# Designing a minibinder against a PIG-L family deacetylase

The target is a PIG-L family deacetylase from Alphaproteobacteria.

Target sequence: MTERYNAPLLAAAAAAPFATIDELSGGGAVLVLAPHPDDETLACGAAIAAAAEAEIEVRVAIVTDGSRSHRASARFPAERLAALRRREVTRAVGILSEGHVTPIWLGYTDLAAPEDEATFLELADRLGDLSGISAVWTTWGGDPHPDHLRTWRLALWLSARLGSQLWGCPVWGRLGTSWPVPRAMRRFASDPWRPRKARAVEAHVSQMTRLIDDDPDGFMMPPGLKTHFIATDEIFIRS

Starting binder: MSIPEKQYEAVKNKTLEEYERLVKEFLKYIDFKGKKIYVVALLQEGEYFLKILVLSKKGARVFVYELKKEGE

Folding the sequences together gives this model.
């Protein structure tokens, strides 16, 4: 089980300064934008737990419903898979926040995350009052997935409107060697939160196990990559 | 291996505009022989890349190709 890691990125991250949770929050409330249910836990689950423990207000918004991870499953057609994944991320965020945070479910279809300003405006209205948000955390703009790129563009647009910080947290960008490395990195020490993050990762049962086994193309997180996300510090790339 | 090379050949030497259009054409996914393939074009630290994420029962791989603007 050998993953092809982005060695330059990971080496730069291992040399990066540690951030405190106060630095990552920008002194106010945090909005987490997850392209799919599980990205919030994989990318920044330890930081979410730390923010909740520090009584920093955290809002977690799940952009898409993840309904295409097992597209050919007869047992879990799209609507049923979306409902399952909504329950999984609700439990995962509950574990991370010790019950204090319930994710906001935006419900866009998997592979159809918002990508234009009119839709961004509608989405922003659905998020409610965003005054007080001083930092946005989302997946990294270098992540090789269309919904991650779309969500990154949404986060850029939103953080500009709010005047907030914007942090990108690699998920798929931890794979695939690329140069140059980002210049503005922080790492978040995940050791104190690692048992809680592990439980939250495992709460995404449809993604972390063979629960759905009737789709030969169905996603399952490779065990080595799951271990990597749980065991390593989280990476925050300042925009 | 053969899938990533085909995708790379489809997009190398494209203009930025053609490239962004091509990425929009792949903004869903390509389901091919038991693999989910996601192709994006993106800017990272001033450099343009084509990145290909391949998900299969054997694992996850990412292939990265630096793109050059036409007219060199």
């Amino acid at each position: 089980m050998t993953e092809r890691y982005n060695a330059p990125l990971l080496a730069a991250a291992a040399a990066a300064p540690f951030a405190t949770i106060d630095e990552l929050s920008g002194g106010g409330a945090v909005l987490v934008l997850a392209p799919h249910p599980d990205d919030e836990t994989l990318a920044c689950g330890a930081a979410i737990a730390a923010a909740a423990e520090a009584e920093i207000e955290v809002r977690v918004a799940i952009v898409t419903d993840g309904s295409r991870s097992h597209r050919a499953s007869a047992r879990f057609p799209a609507e049923r898979l979306a409902a399952l994944r909504r329950r999984e991320v609700t439990r995962a965020v509950g574990i991370l926040s010790e019950g204090h945070v319930t994710p906001i479910w935006l419900g866009y279809t998997d592979l159809a995350a918002p990508e234009d300003e009119a839709t961004f405006l509608e989405l922003a209205d659905r998020l409610g009052d965003l005054s007080g948000i001083s930092a946005v955390w989302t997946t990294w703009g270098g992540d090789p997935h269309p919904d991650h790129l779309r969500t990154w563009r949404l986060a850029l647009w939103l953080s500009a409107r709010l005047g907030s910080q914007l942090w990108g947290c690699p998920v798929w960008g931890r794979l695939g060697t690329s140069w140059p490395v980002p210049r503005a990195m922080r790492r978040f020490a995940s050791d104190p939160w690692r048992p809680r993050k592990a439980r939250a990762v495992e709460a995404h049962v449809s993604q972390m196990t063979r629960l759905i086994d009737d789709d030969p193309d169905g996603f399952m997180m490779p065990p080595g990559l799951k271990t990597h996300f749980i065991a390593t510090d989280e990476i925050f790339i300042r925009s | 291996m053969s899938i990533p090379e085909k995708q790379y050949e489809a997009v190398k030497n494209k203009t930025l505009e053609e490239y962004e259009r091509l990425v929009k054409e792949f903004l869903k996914y390509i389901d091919f022989k038991g693999k989910k393939i996601y192709v994006v074009a993106l800017l990272q630290e001033g450099e343009y890349f084509l990145k290909i994420l391949v998900l299969s029962k054997k694992g996850a791989r990412v292939f990265v190709y630096e793109l050059k603007k036409e007219g060199e």

All structures and binding effects here are computed predictions, and none has been measured.

## The binder's central strands

The first candidate is L53F. The binder's Leu53, on strand 3, rests against the target's Pro144 and Trp172. L53F is predicted to be strongly unfavorable for binding, so the starting design remains the baseline. No reliable bound arrangement emerges, perhaps because a rigid phenyl ring cannot fit where leucine sits between two target rings.

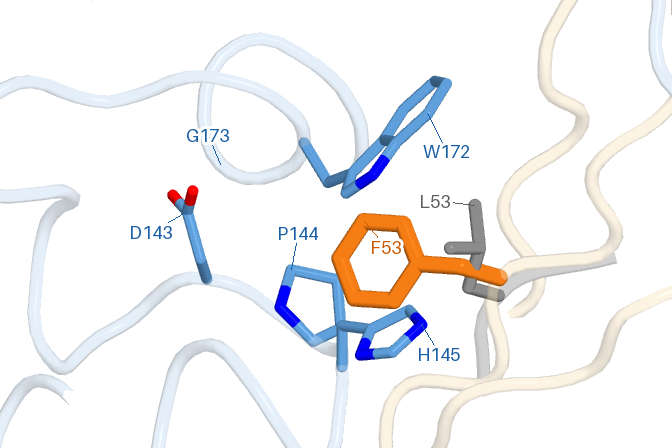
L53F overlaid on the earlier pose near the target's Pro144 and Trp172, with the old side chain gray, the new one orange and target residues blue. These views use one predicted model apiece and draw its polar contacts as dashes; the text counts only contacts that most of the models share.

Consider Y38H + L42E, both on strand 2. Tyr38 lies against the target's Leu111, His145 and Pro146, and Leu42 against its Gly142 and Leu149. Predicted affinity falls far below the baseline. His38 keeps the same partners, but Glu42 only grazes the target's Gly141 and Gly142, and the binder's Gln44 and Val64 each lose some packing. A carboxylate on a nonpolar patch is the likelier culprit, though the changes are not tested separately.

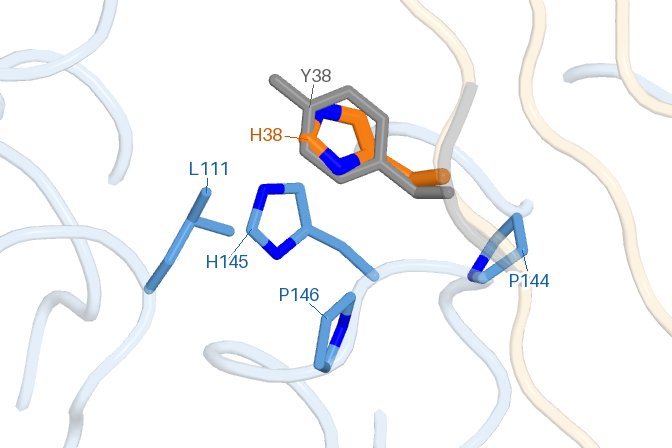
Y38H beside the target's Leu111, His145 and Pro146.

## The outer strands and the rim

Next is K28Y + R61L. Lys28, on strand 1, has no lasting target contact, while Arg61, on strand 4, leans on the target's similarly charged Arg4. With this pair included, the binder is expected to underperform the baseline badly. It finds no convincing pose, so the contacts cannot tell us which change is responsible.

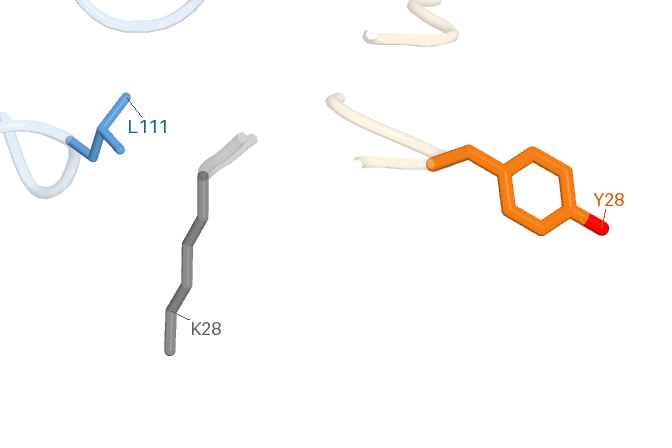
K28Y overlaid on the earlier pose near the target's Leu111.

In L27V + A60K, the original Leu27 makes no consistent contact, and Ala60 on strand 4 just brushes the target's Glu3, Trp172, Leu175, Pro222 and Leu225. The pair greatly hurts predicted binding, leaving no well-defined complex. A long, charged lysine may not suit that mostly hydrophobic corner, although Val27 could contribute too.

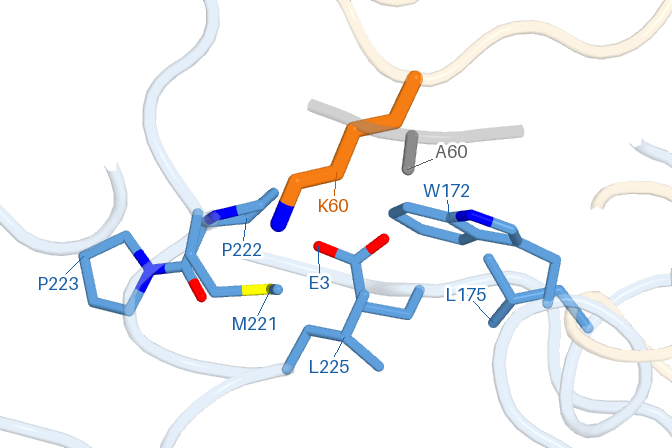
A60K overlaid on the earlier pose among the target's Glu3, Trp172, Leu175, Pro222 and Leu225.

Then comes E20K + E47Y. Glu20, on helix 2, makes no regular contact with the target, and Glu47, on strand 3, skims its Trp179 and Pro180. Following these changes, the binder is predicted to bind much more tightly, and both enter the baseline.

Tyr47 now packs against Pro180, while Lys20 still has no steady partner. Elsewhere, the binder's Val23 backbone gains a hydrogen bond to the target's Arg153, and its Lys36 gains one to the backbone of the target's Asp217, though its Val64 slips off the target's Gly176. Aromatic rings pack well on proline, which makes Tyr47 an attractive explanation, but Lys20 could matter through overall charge or the fold.

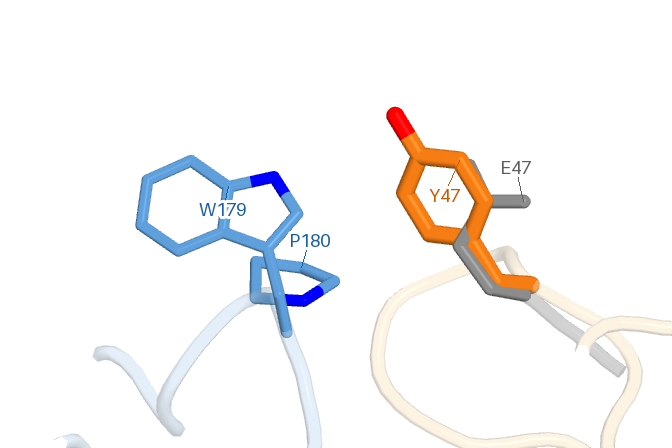
E47Y beside the target's Trp179 and Pro180.

R61Q alone removes the binder's positive charge next to the target's Arg4. It is predicted to be unfavorable for binding, so Arg61 stays. Gln61 touches the target's Met1 instead. The binder picks up hydrogen bonds involving backbone at the target's Arg68, Ser69 and Asp217, but loses the Val23 hydrogen bond, Tyr29's packing on the target's Leu111, and Asp31's salt bridge with the target's Arg71. Those distant losses may outweigh any relief from repulsion.

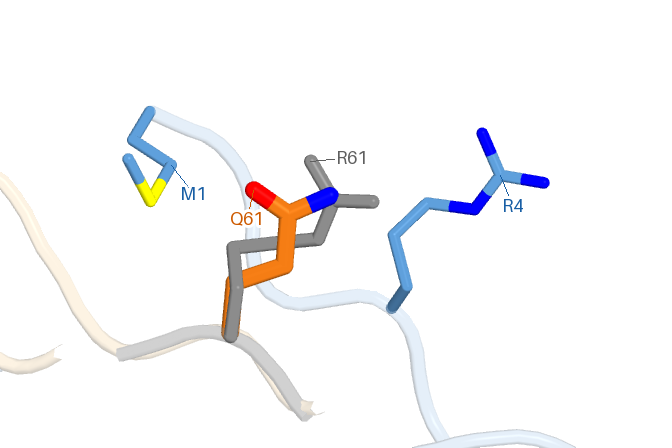
R61Q near the target's Met1 and Arg4.

Now take L27N. In the current baseline, Leu27 lies against the target's Pro146 and Arg150. Computed affinity rises, and the change is carried forward. Asn27 keeps the proline contact and hydrogen-bonds to Arg150. Its amide oxygen can accept a hydrogen bond from arginine, which probably suits this partly polar spot better than plain hydrocarbon does.

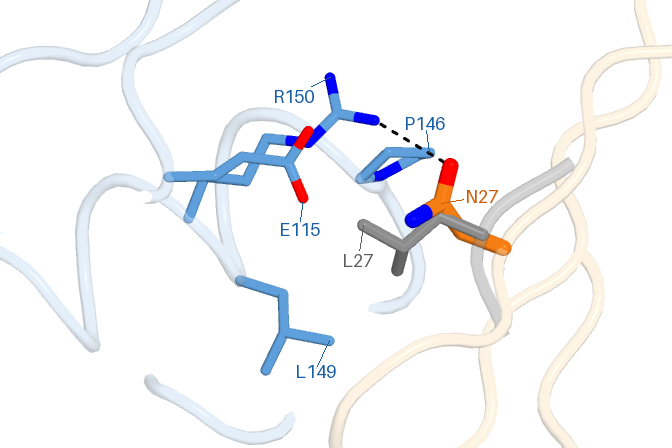
L27N with the target's Glu115, Pro146, Leu149 and Arg150.

## The sheet face and adjoining loops

V40I adds one carbon to a strand 2 residue that sits on the target's Pro144, His145 and Pro146. With it, the binder is expected to track the baseline closely, and Val40 is retained. Ile40 holds those contacts and also reaches the target's Leu149. There seems to be room for it, but little to gain.

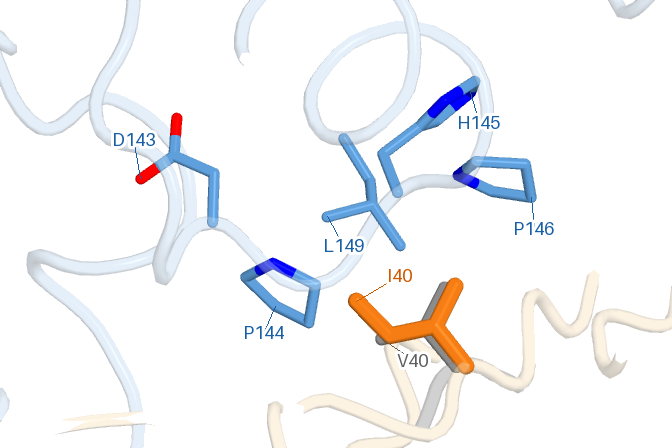
V40I against the target's Pro144, His145, Pro146 and Leu149.

K51Y + L55W alters two strand 3 residues. Lys51 lies along the target's Pro144 and hydrogen-bonds to its Gly142 backbone, while Leu55 meets its Trp172 and Phe219. The pair severely hurts modelled binding, and no trustworthy pose remains. Tyrosine may be unable to reproduce lysine's hydrogen bond, and tryptophan may crowd the target's aromatics.

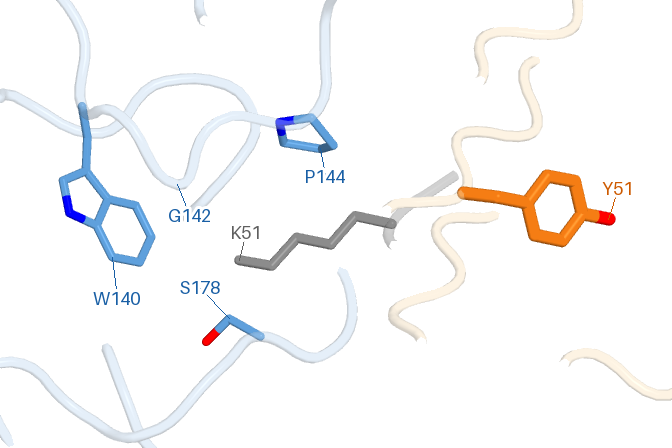
K51Y near the target's Trp140, Gly142, Pro144 and Ser178.

E45F + L53R replaces the loop residue Glu45, which touches the target's Pro180 and Pro182, along with Leu53 at its Pro144 and Trp172. After these changes, the binder should bind far less tightly, according to the prediction. It has no dependable docked position. Arg53 is suspect because, like phenylalanine earlier, it outgrows leucine, and it also adds charge. The effect of Phe45 alone is unknown.

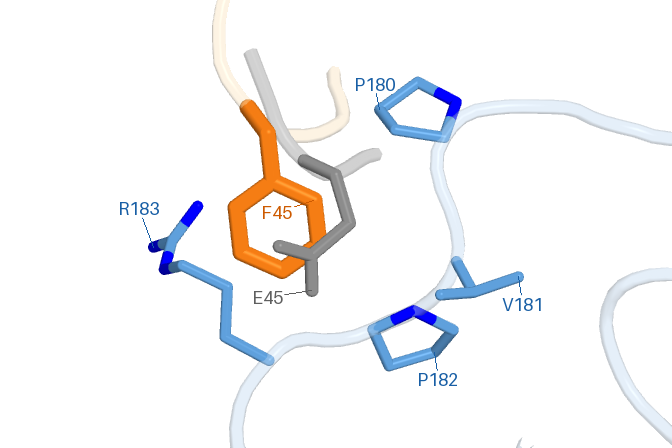
E45F overlaid on the earlier pose near the target's Pro180, Pro182 and Arg183.

R61Y returns to Arg61, which now contacts both Met1 and Arg4 of the target. It is neutral for predicted binding and is not adopted. Tyr61 makes only glancing contact with the target's Met1 and Thr2. So the positive charge appears dispensable, yet removing it brings no benefit. The local contacts do not explain why tyrosine fares better than glutamine.

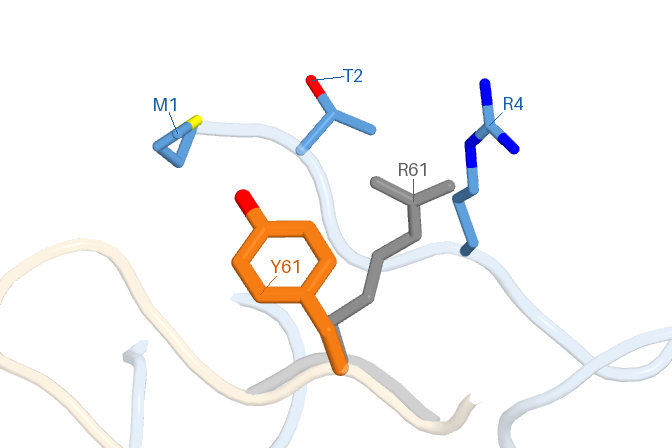
R61Y near the target's Met1, Thr2 and Arg4.

Consider L42V + F49Y. Leu42 currently rests on the target's Gly142, and Phe49, on strand 3, hardly reaches its Trp179. Predicted affinity is about level with the baseline, which stands. Val42 contacts the target's Leu149 instead, and the Tyr49 hydroxyl hydrogen-bonds to the Trp179 backbone. Both changes may be harmless, or their effects may cancel.

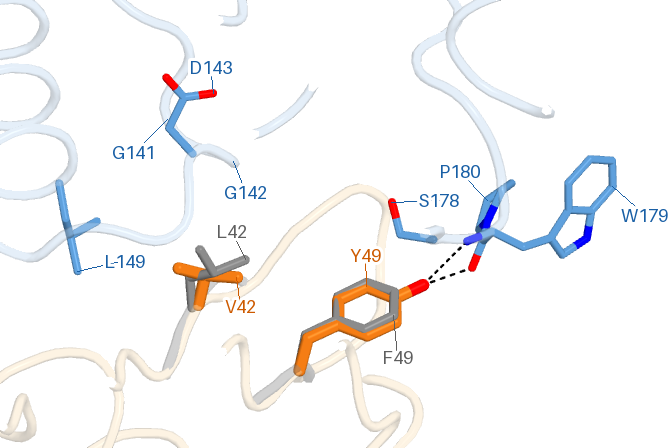
L42V + F49Y with the target's Gly142, Leu149 and Trp179.

## Around the target's Trp172, Gly142 and Leu111

A60H enlarges Ala60, which in this baseline nestles against the target's Trp172. With His60, the binder is expected to fall far short of the baseline, and no credible complex forms. This single change suggests the site has little spare room, consistent with the earlier candidate carrying Lys60.

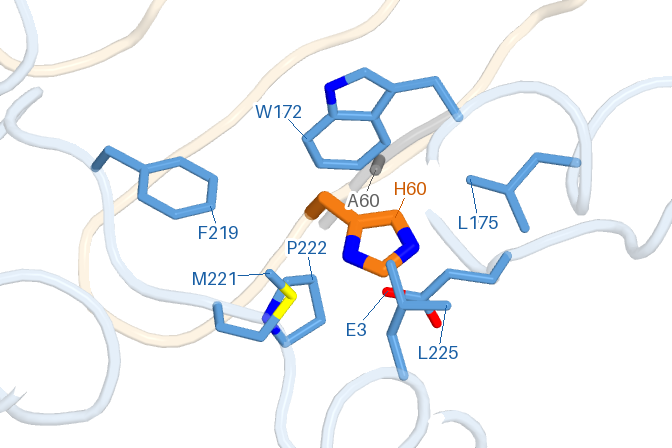
A60H overlaid on the earlier pose near the target's Trp172, Leu175, Phe219 and Pro222.

K51P + K58A removes two lysines: Lys51 at the target's Gly142 and Pro144, and the loop residue Lys58 at its Met1. The pair sharply hurts computed binding, and the pose becomes uncertain. Proline cannot supply lysine's side-chain hydrogen bond and tends to disrupt strands, so it is the likelier cause, though Ala58 is not tested alone.

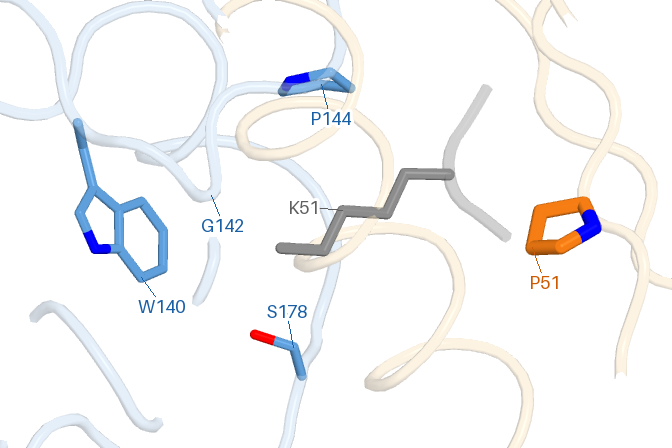
K51P overlaid on the earlier pose near the target's Gly142 and Pro144.

Y29F removes the hydroxyl from Tyr29, the strand 1 residue lying on the target's Leu111. Following this change, the binder is predicted to bind about as tightly as the baseline, which keeps tyrosine. Phe29 makes the same contact, suggesting that the ring does the packing.

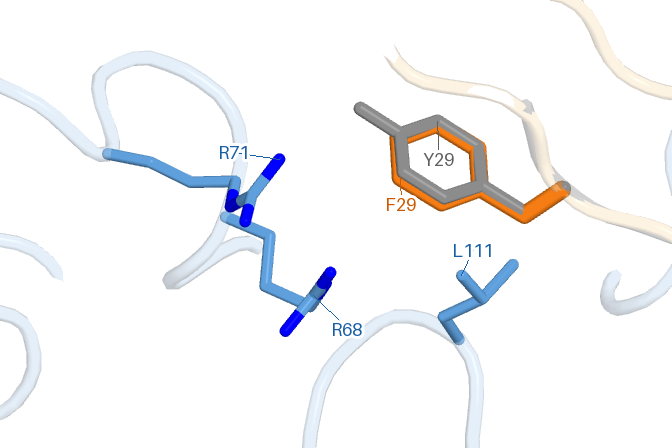
Y29F near the target's Arg68, Arg71 and Leu111.

## The whole interface

The best design carries E20K + L27N + E47Y. Its modelled interface is confident, and its predicted binding is far better than the starting design's.

Final binder: MSIPEKQYEAVKNKTLEEYKRLVKEFNKYIDFKGKKIYVVALLQEGYYFLKILVLSKKGARVFVYELKKEGE

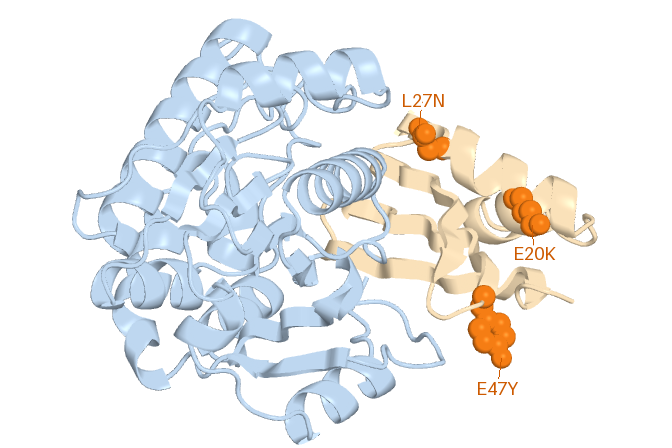
The final complex, with the target pale blue, the binder pale orange and side chains that differ from the start shown as orange spheres.

The predictions favor a close-fitting, largely nonpolar sheet face. The binder's Tyr38 and Val40 cover the target's stretch from Pro144 to Pro146, and its Leu53, Leu55 and Ala60 gather around the target's Trp172. They favor a leucine-sized residue at 53, a small one at 60, and keeping Lys51 for its hydrogen bond to the target's backbone.

At the rim, they favor a hydrogen-bond acceptor at binder position 27 facing the target's Arg150, and Tyr47 on the target's Pro180, tested only together with Lys20. Ile40, Phe29, Tyr61 and the Val42 and Tyr49 pair are tolerated, so an extra contact does not guarantee a gain.

The predictions argue against larger side chains at binder positions 53 and 60, and against Gln61. On weaker evidence from paired changes, they also discourage a charge at 42, tryptophan at 55 and replacing Lys51.